# Side-chain substitutions in a minibinder for dihydrofolate reductase

The target is dihydrofolate reductase from Micrococcales.

Target sequence: MSDAPQLTSIAAVAENGVIGAGGDMAWNIPADFAHFKVTTMAHPMIMGRTTFATMGTLPGRRSIVVTHDPEFAPAQPARDDTSVTVVHSVDEALEQVAGQDAFVVGGAQIYAATMDHVTRLLISEIPLAPEGDAHFPTIDPAVWVETQRAPRDGFTLVMYERRTS

Starting binder sequence: MSKREKLLKRLREQFTLYVKELINKVVEDGLPISEAEKAFRLLYKEFVDTKNEIMSIEEIDEKKYRKLLYKIYMGY

The two are predicted to dock like this:
């Protein structure tokens, strides 16, 4: 692992670039759900309000919800290992996770808005091409290099890192 | 199978996938064992809490079944 803190976009992406829209989607791949949970456990997660509405709070994780709504104030979970923080810009979200390994978990607008800030992409390549209007940002090969590719049950896990030169 | 039995089976299956993926991260990605232990403790705590919740419900109708199934996958 890198010694420096990493900001990682974690996403399930279909062959046509369509991203999953929460937990009851066009695909149901239990191994990918397990990958997401294990990978994000004990780390902050940056997300939009629509993603939070679908996902809710997750045990052992801190949700950092980006919304322009100044009145959005979700209840805090009772568990001491779980929390929600509301911020009103991507810059505020980045401040909340400064110095920590953290994840960007969607949706499309948040992936796009953080693309210039993330240091790694962790992509579950889903072997489907469903219809959808939400897409993962283009992964420019001049900027991103594939560093790992690992088969899983029902998907392929792919890691990208920024090119160093 | 009853809804309760289906949920408990799904819970065990999903927890097995968590353990398998955690091992993959240790073996393939070089995740330190101390980090894996921390993640396992949180995953196991959630597993036990969810199992106890499922066992405590007197009657599981379709609405409760769907909510619990979602919780098993996503943790809430």
């Amino acid at each position: 692992m890198s010694d420096a803190p990493q900001l990682t976009s974690i996403a399930a992406v279909a062959e046509n670039g369509v991203i999953g829209a929460g937990g009851d989607m066009a695909w149901n791949i239990p191994a990918d759900f397990a990958h997401f949970k294990v990978t994000t456990m004990a780390h902050p997660m940056i997300m939009g309000r629509t993603t939070f509405a679908t996902m809710g709070t997750l045990p052992g994780r801190r949700s950092i919800v980006v919304t322009h709504d100044p009145e959005f104030a979700p209840a805090q979970p009772a568990r001491d290992d779980t929390s929600v923080t509301v911020v009103h810009s991507v810059d505020e979200a980045l401040e909340q996770v400064a110095g920590q390994d953290a994840f960007v978990v969607g949706g499309a607008q948040i992936y796009a808005a953080t693309m210039d800030h993330v240091t790694r992409l962790l992509i579950s390549e889903i072997p489907l091409a469903p219809e959808g209007d939400a897409h993962f940002p283009t992964i420019d090969p001049a900027v991103w290099v594939e560093t790992q590719r690992a088969p899983r049950d029902g998907f392929t896990l792919v890691m990208y890192e920024r090119r160093t030169s | 199978m009853s809804k309760r039995e289906k949920l408990l089976k799904r819970l065990r299956e999903q927890f097995t996938l968590y353990v398998k993926e955690l091992i993959n991260k240790v073996v393939e990605d070089g995740l330190p064992i101390s980090e894996a232990e921390k993640a396992f403790r949180l995953l196991y705590k959630e597993f036990v809490d969810t199992k106890n919740e499922i066992m405590s419900i007197e009657e599981i109708d379709e609405k409760k079944y769907r909510k619990l199934l979602y919780k098993i996958y996503m943790g809430y």

All structures and outcomes here are computational predictions, and none has been tested by experiment.

## The binder's first two helices

What does A39R, in helix 2 of the binder, do to the starting design?

Predicted affinity decreases sharply. Binder Ala39 only grazes target Met41, and with arginine in its place the binder can no longer be positioned reliably on the target. A light contact need not mean spare room: the long, charged side chain probably cannot fit where a methyl group does.

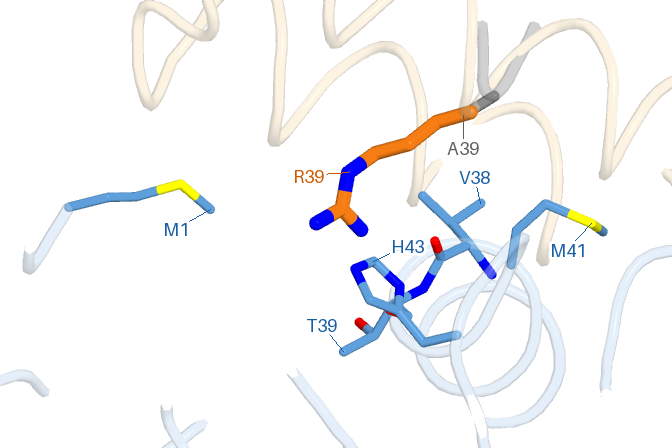
A39R is overlaid on the earlier design's pose near target Val38, Thr39 and Met41, with the old side chain in gray, the new one in orange and target residues in blue. Only one of the repeated predictions is pictured each time, with dashes for its possible hydrogen bonds; the description keeps to bonds found in a majority of the models.

How does the binder fare with L17A, in helix 1?

This substitution is expected to hurt. Binder Leu17 rests against target Pro30, whereas alanine loses that contact and just brushes target Ala34. Elsewhere, a hydrogen bond to target Lys37, packing against Asp81 and a salt bridge to Arg79 also disappear. Alanine seems too short to cover this nonpolar patch.

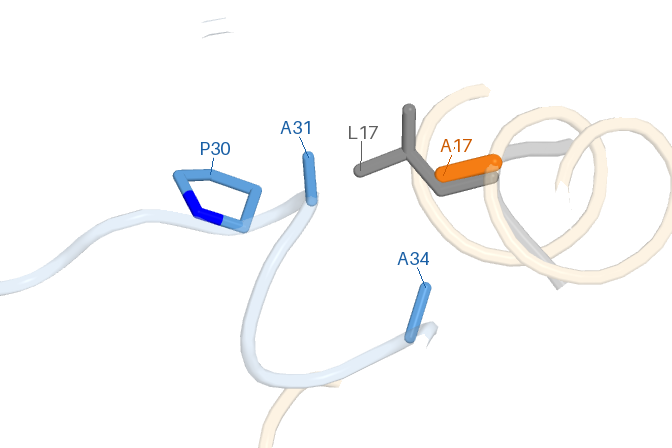
L17A is shown with target Pro30, Ala31 and Ala34.

What about L17M at the same position?

Predicted affinity is essentially unchanged. Binder Met17 lies against both Pro30 and Ala34 of the target. Binder Tyr73 gains contact with target Asn28, including a hydrogen bond, while hydrogen bonds to the target's Pro30 backbone and Lys37 are lost. Together with the alanine result, this suggests that nonpolar reach matters more here than exact shape. Leucine stays.

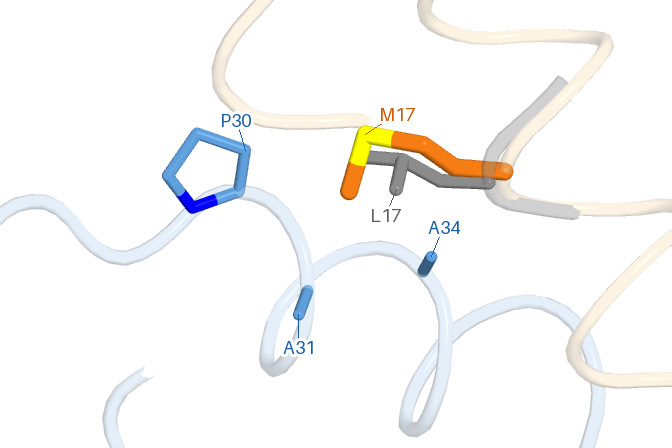
L17M appears beside target Pro30, Ala31 and Ala34.

What follows from L43Q, in helix 2?

The result is a large predicted loss. Binder Leu43 nestles against target Lys37 and Met41, and the glutamine variant has no dependable bound arrangement. Methionine and the hydrocarbon stem of lysine both offer greasy surfaces, which a polar amide probably matches poorly.

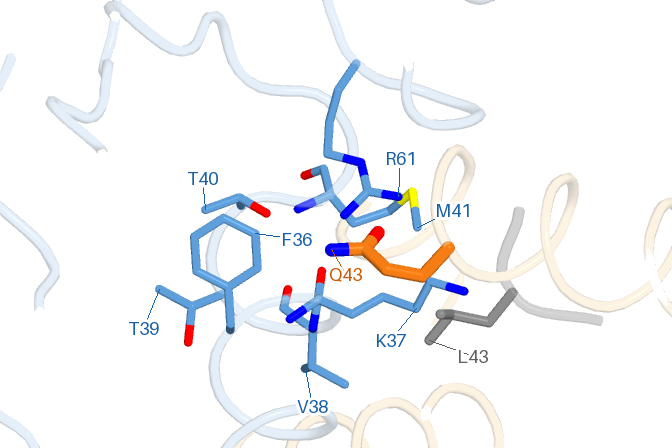
L43Q is laid onto the earlier design's pose, with target Lys37, Val38 and Met41 among the residues drawn.

Does N24E, in helix 1, change the prediction?

Predicted affinity stays about level. Binder Asn24 leans on target Arg152, and glutamate turns that contact into a salt bridge. However, binder Glu28 loses its own bridge to the same arginine, so the step may simply exchange one partner for another. It is not kept.

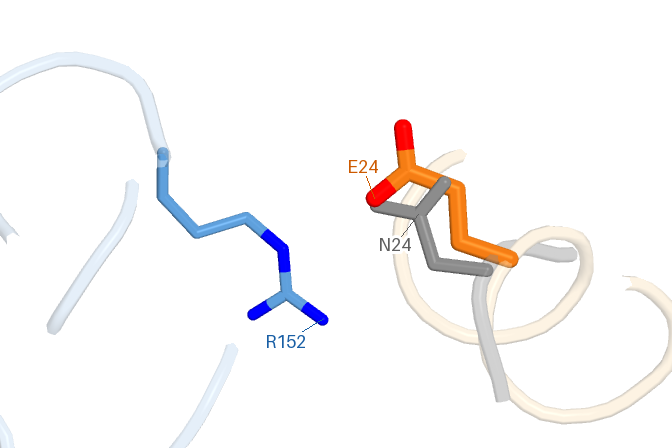
N24E is shown with target Arg152.

Back in helix 2, what is the effect of L43D?

It is expected to hurt badly. Where binder Leu43 had settled against target Lys37 and Met41, the aspartate variant yields no trustworthy complex. A nearby lysine might seem to invite an acid, but stripping water from a carboxylate is costly. Both polar replacements point to a need for hydrophobic packing at this position.

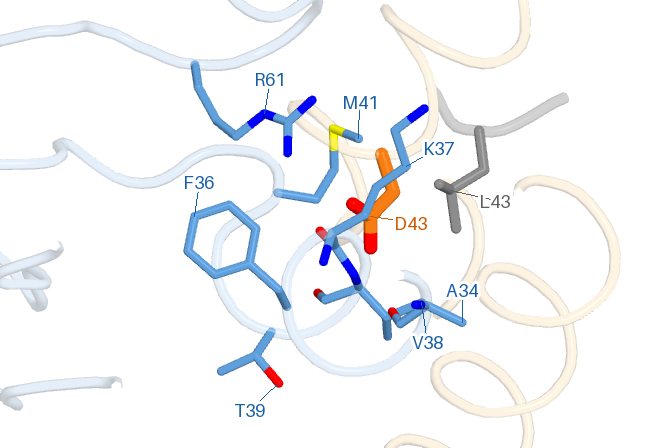
L43D is superimposed on the earlier design's pose near target Lys37, Met41 and Arg61.

## The far end of helix 1

What happens when E28Y in helix 1 is combined with K45Q in helix 2?

Predicted affinity falls steeply. In the starting design, binder Glu28 forms a salt bridge with target Arg152, and binder Lys45 sits near the like-charged target Arg79. The variant's placement is too uncertain to read contacts from. Tyrosine cannot keep the bridge, while glutamine might ease a repulsion, but neither substitution is tested alone, so the loss belongs to the pair.

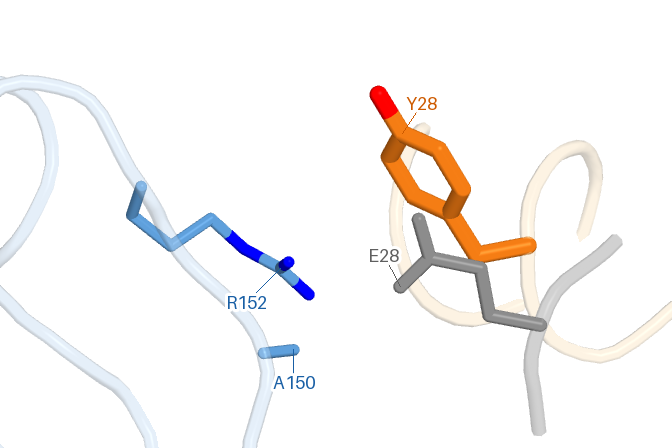
E28Y is drawn on the earlier design's pose with target Ala150 and Arg152.

How do K25Y and E28S, both in helix 1, perform together?

They bring a large predicted loss. Binder Lys25 normally lies across target Val38 and Thr39 and hydrogen-bonds to the threonine, while binder Glu28 pairs with target Arg152. With both replaced, no convincing binding mode emerges. A rigid ring may fit poorly where lysine can bend, and serine lacks glutamate's reach and charge; either could contribute.

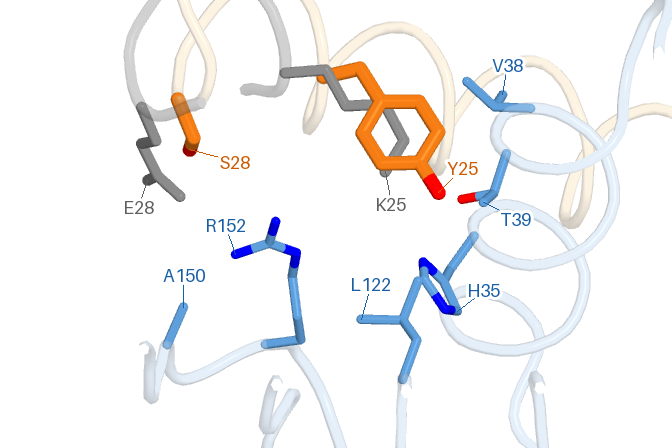
K25Y and E28S are overlaid on the earlier design's pose near target His35, Val38, Thr39 and Arg152.

What does N24R do in the same helix?

Predicted affinity increases, and this variant replaces the start as the best design so far. Like asparagine, binder Arg24 lies against target Arg152, but it now brings two positive charges together. Binder Glu28 also loses its bridge to that arginine, and binder Asp29 its hydrogen bond to target Gln148. Arginines can stack their flat ends despite their charge, which might help, but the contacts do not readily explain the gain.

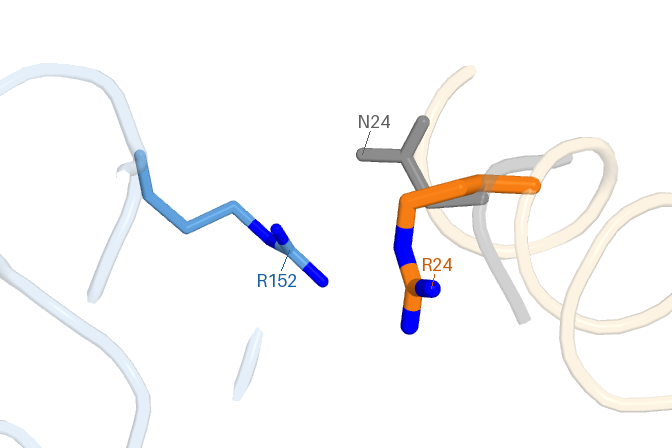
N24R appears beside target Arg152.

## Helix 2, helix 3 and the tail

With binder Arg24 carried forward, what comes of K38F and L42F in helix 2?

Predicted affinity decreases greatly. Binder Phe38 touches target Ala42, as the lysine did. At binder position 42, leucine contacts target Met41, Ala42, Gly60 and Asp81; phenylalanine keeps Met41 and Gly60 but trades the others for Pro59. A hydrogen bond to target Thr39 and the salt bridge to target Arg79 also vanish. The added bulk may shift the binder, though neither ring can be singled out.

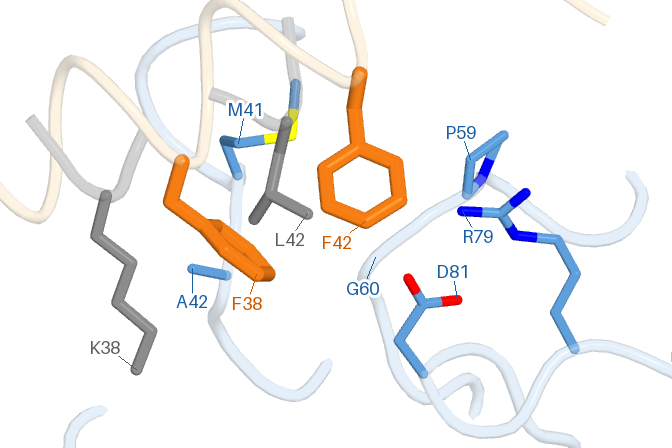
L42F and K38F are shown with target Met41, Ala42, Pro59, Gly60, Arg79 and Asp81.

How does the design respond to E46R in helix 2 together with Y73L in helix 3?

A large predicted loss follows. In the best design so far, binder Glu46 forms a salt bridge with target Lys37 and touches target Pro59, while binder Tyr73 sits against target Pro30 and Phe33. The variant cannot be placed with any certainty. Reversing the charge beside the lysine is a plausible cause, but removing the aromatic ring may matter too.

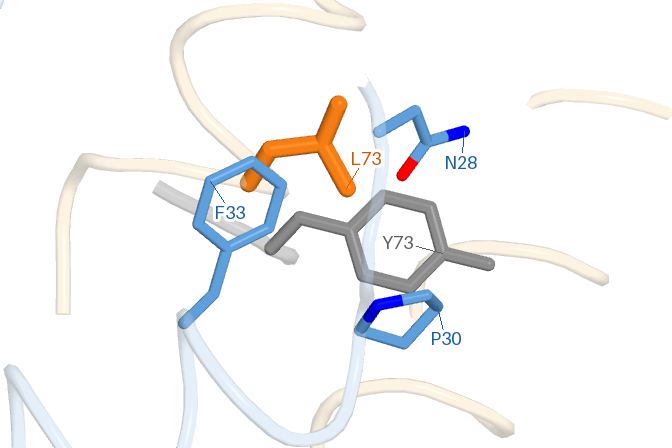
Y73L is drawn with target Asn28, Pro30 and Phe33.

What if the only substitution is E46H?

Predicted affinity decreases. Histidine keeps the contact with target Pro59 but offers target Lys37 a hydrogen bond in place of a salt bridge. Binder Tyr76 also loses touch with target Thr54. Since histidine is mostly uncharged at neutral pH, the result suggests that negative charge matters at binder position 46.

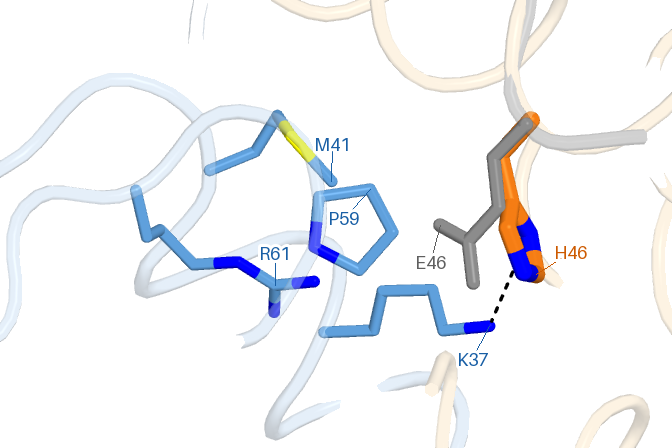
E46H appears with target Lys37, Met41, Pro59 and Arg61.

What is the effect of Y76R, in the binder's terminal loop?

There is no appreciable predicted change. Binder Tyr76 rests on target Thr54, Met55 and Leu58, whereas arginine only skims target Thr54, Met55 and Thr57. Packing by the tail apparently contributes little, perhaps because a chain end is mobile. Tyrosine is retained.

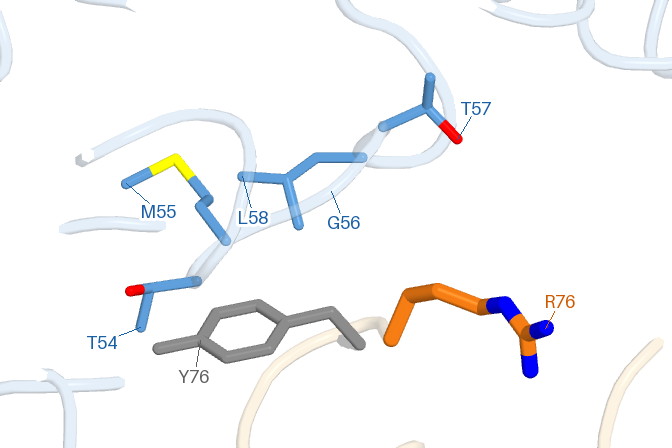
Y76R is shown along the target stretch from Thr54 to Leu58.

Does pairing R24E in helix 1 with M74L in helix 3 make a difference?

Predicted affinity holds roughly steady, so neither is adopted. Binder Glu24 replaces the like-charge contact with a salt bridge to target Arg152, while binder Leu74 loses methionine's contact with target Phe33. Binder Lys25, Asp29 and Tyr76 gain contacts with target His35, Arg152 and Phe33, respectively, but helix 1 gives up its contacts with target Pro30 and its hydrogen bond to target Lys37. These changes may offset one another.

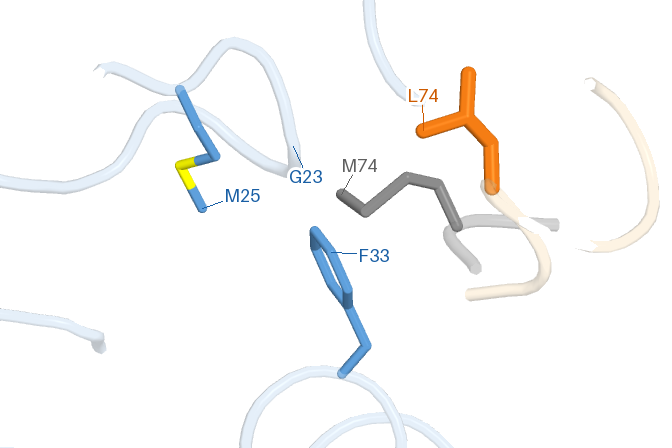
M74L is drawn with target Gly23, Met25 and Phe33.

What does Y70R, in helix 3, do?

It gives a predicted gain and joins Arg24 in the best design so far. Neither tyrosine nor arginine makes a lasting contact with the target here, so the contacts leave the result unexplained. Longer-range electrostatics or an effect on the binder's own helix are possibilities only.

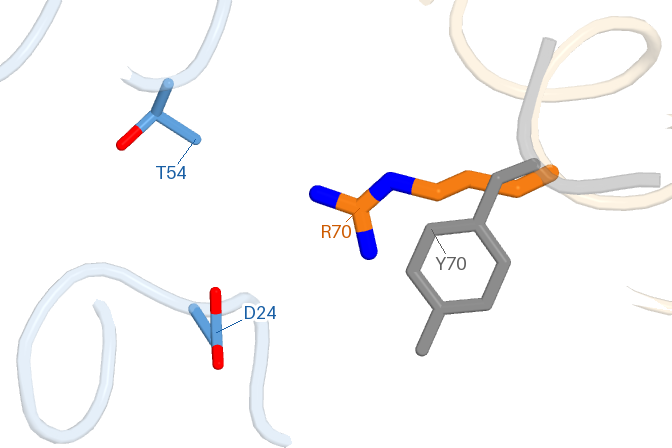
Y70R appears with target Asp24 and Thr54.

## Around the target's Lys37

How do Y18E in helix 1 and E46D in helix 2 fare together?

The pair is expected to help, and both substitutions are carried forward. Binder Glu18 preserves tyrosine's packing against target Ala34, Lys37 and Val38, and turns the hydrogen bond to that lysine into a salt bridge. Binder Asp46 keeps the bridge to the same lysine and the contact with target Pro59. Meanwhile, binder Leu43 gains contact with target Val38, and binder Glu21 loses its bridge to target Arg152. Flanking the lysine with acids plausibly accounts for the gain, although this step cannot apportion the credit.

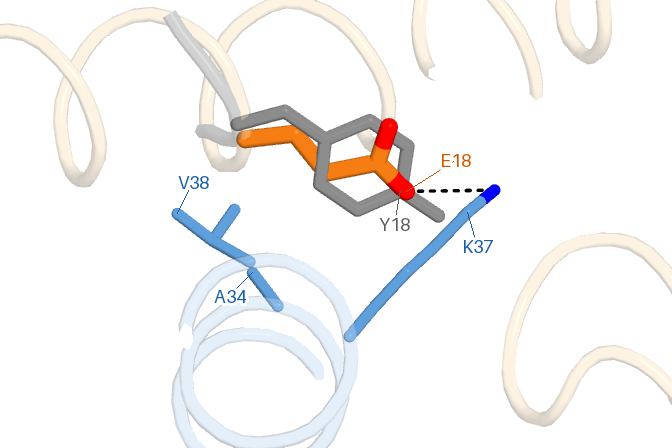
Y18E is shown with target Ala34, Lys37 and Val38.

What happens to that design with D46F, in helix 2?

Predicted affinity decreases, so aspartate stays. Phenylalanine still meets target Pro59 but cannot form a salt bridge with target Lys37. The backbone of binder Ile72 picks up a hydrogen bond to that lysine, and binder Tyr73 reaches target Met25, apparently without making up the difference. As with histidine, the missing negative charge is the likely reason.

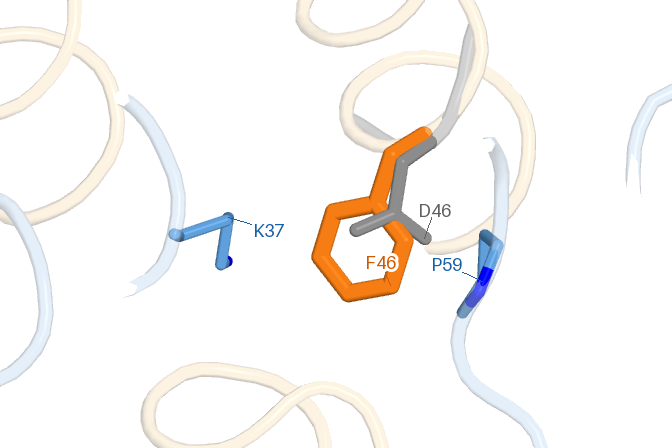
D46F is drawn with target Lys37 and Pro59.

## The interface as a whole

The best design overall carries Y18E, N24R, E46D and Y70R. Its predicted affinity is far higher than that of the start, and its interface is modelled with confidence.

Final binder sequence: MSKREKLLKRLREQFTLEVKELIRKVVEDGLPISEAEKAFRLLYKDFVDTKNEIMSIEEIDEKKYRKLLRKIYMGY

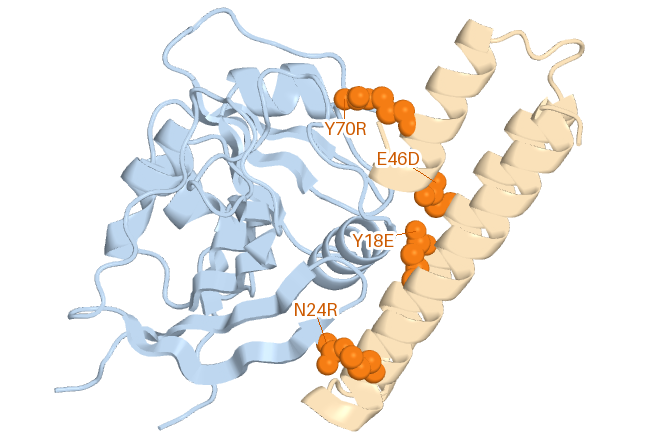
The whole complex shows the target in pale blue and the binder in pale orange, with side chains that differ from the start as orange spheres.

The predictions favor a binder centered on the target's Lys37, Val38 and Met41. Acids at binder positions 18 and 46 suit the lysine, with the clearer evidence at 46, where both histidine and phenylalanine bring predicted losses. Nonpolar side chains supply the surrounding fit: a small alanine at binder position 39, leucine at 43, and leucine or methionine at 17 to reach target Pro30.

Binder Lys25, Glu28, Lys38, Leu42, Lys45 and Tyr73 are reasonable to preserve, though the evidence for each comes only from paired substitutions. Arginine is favored at binder positions 24 and 70 for reasons the contacts do not settle. Position 76 tolerates arginine as well as tyrosine, and a new salt bridge to target Arg152 brings no clear predicted benefit.

The predictions argue against a long, charged side chain at binder position 39, a polar one at 43, a very short one at 17, phenylalanines at both 38 and 42, and giving up the negative charge at 46.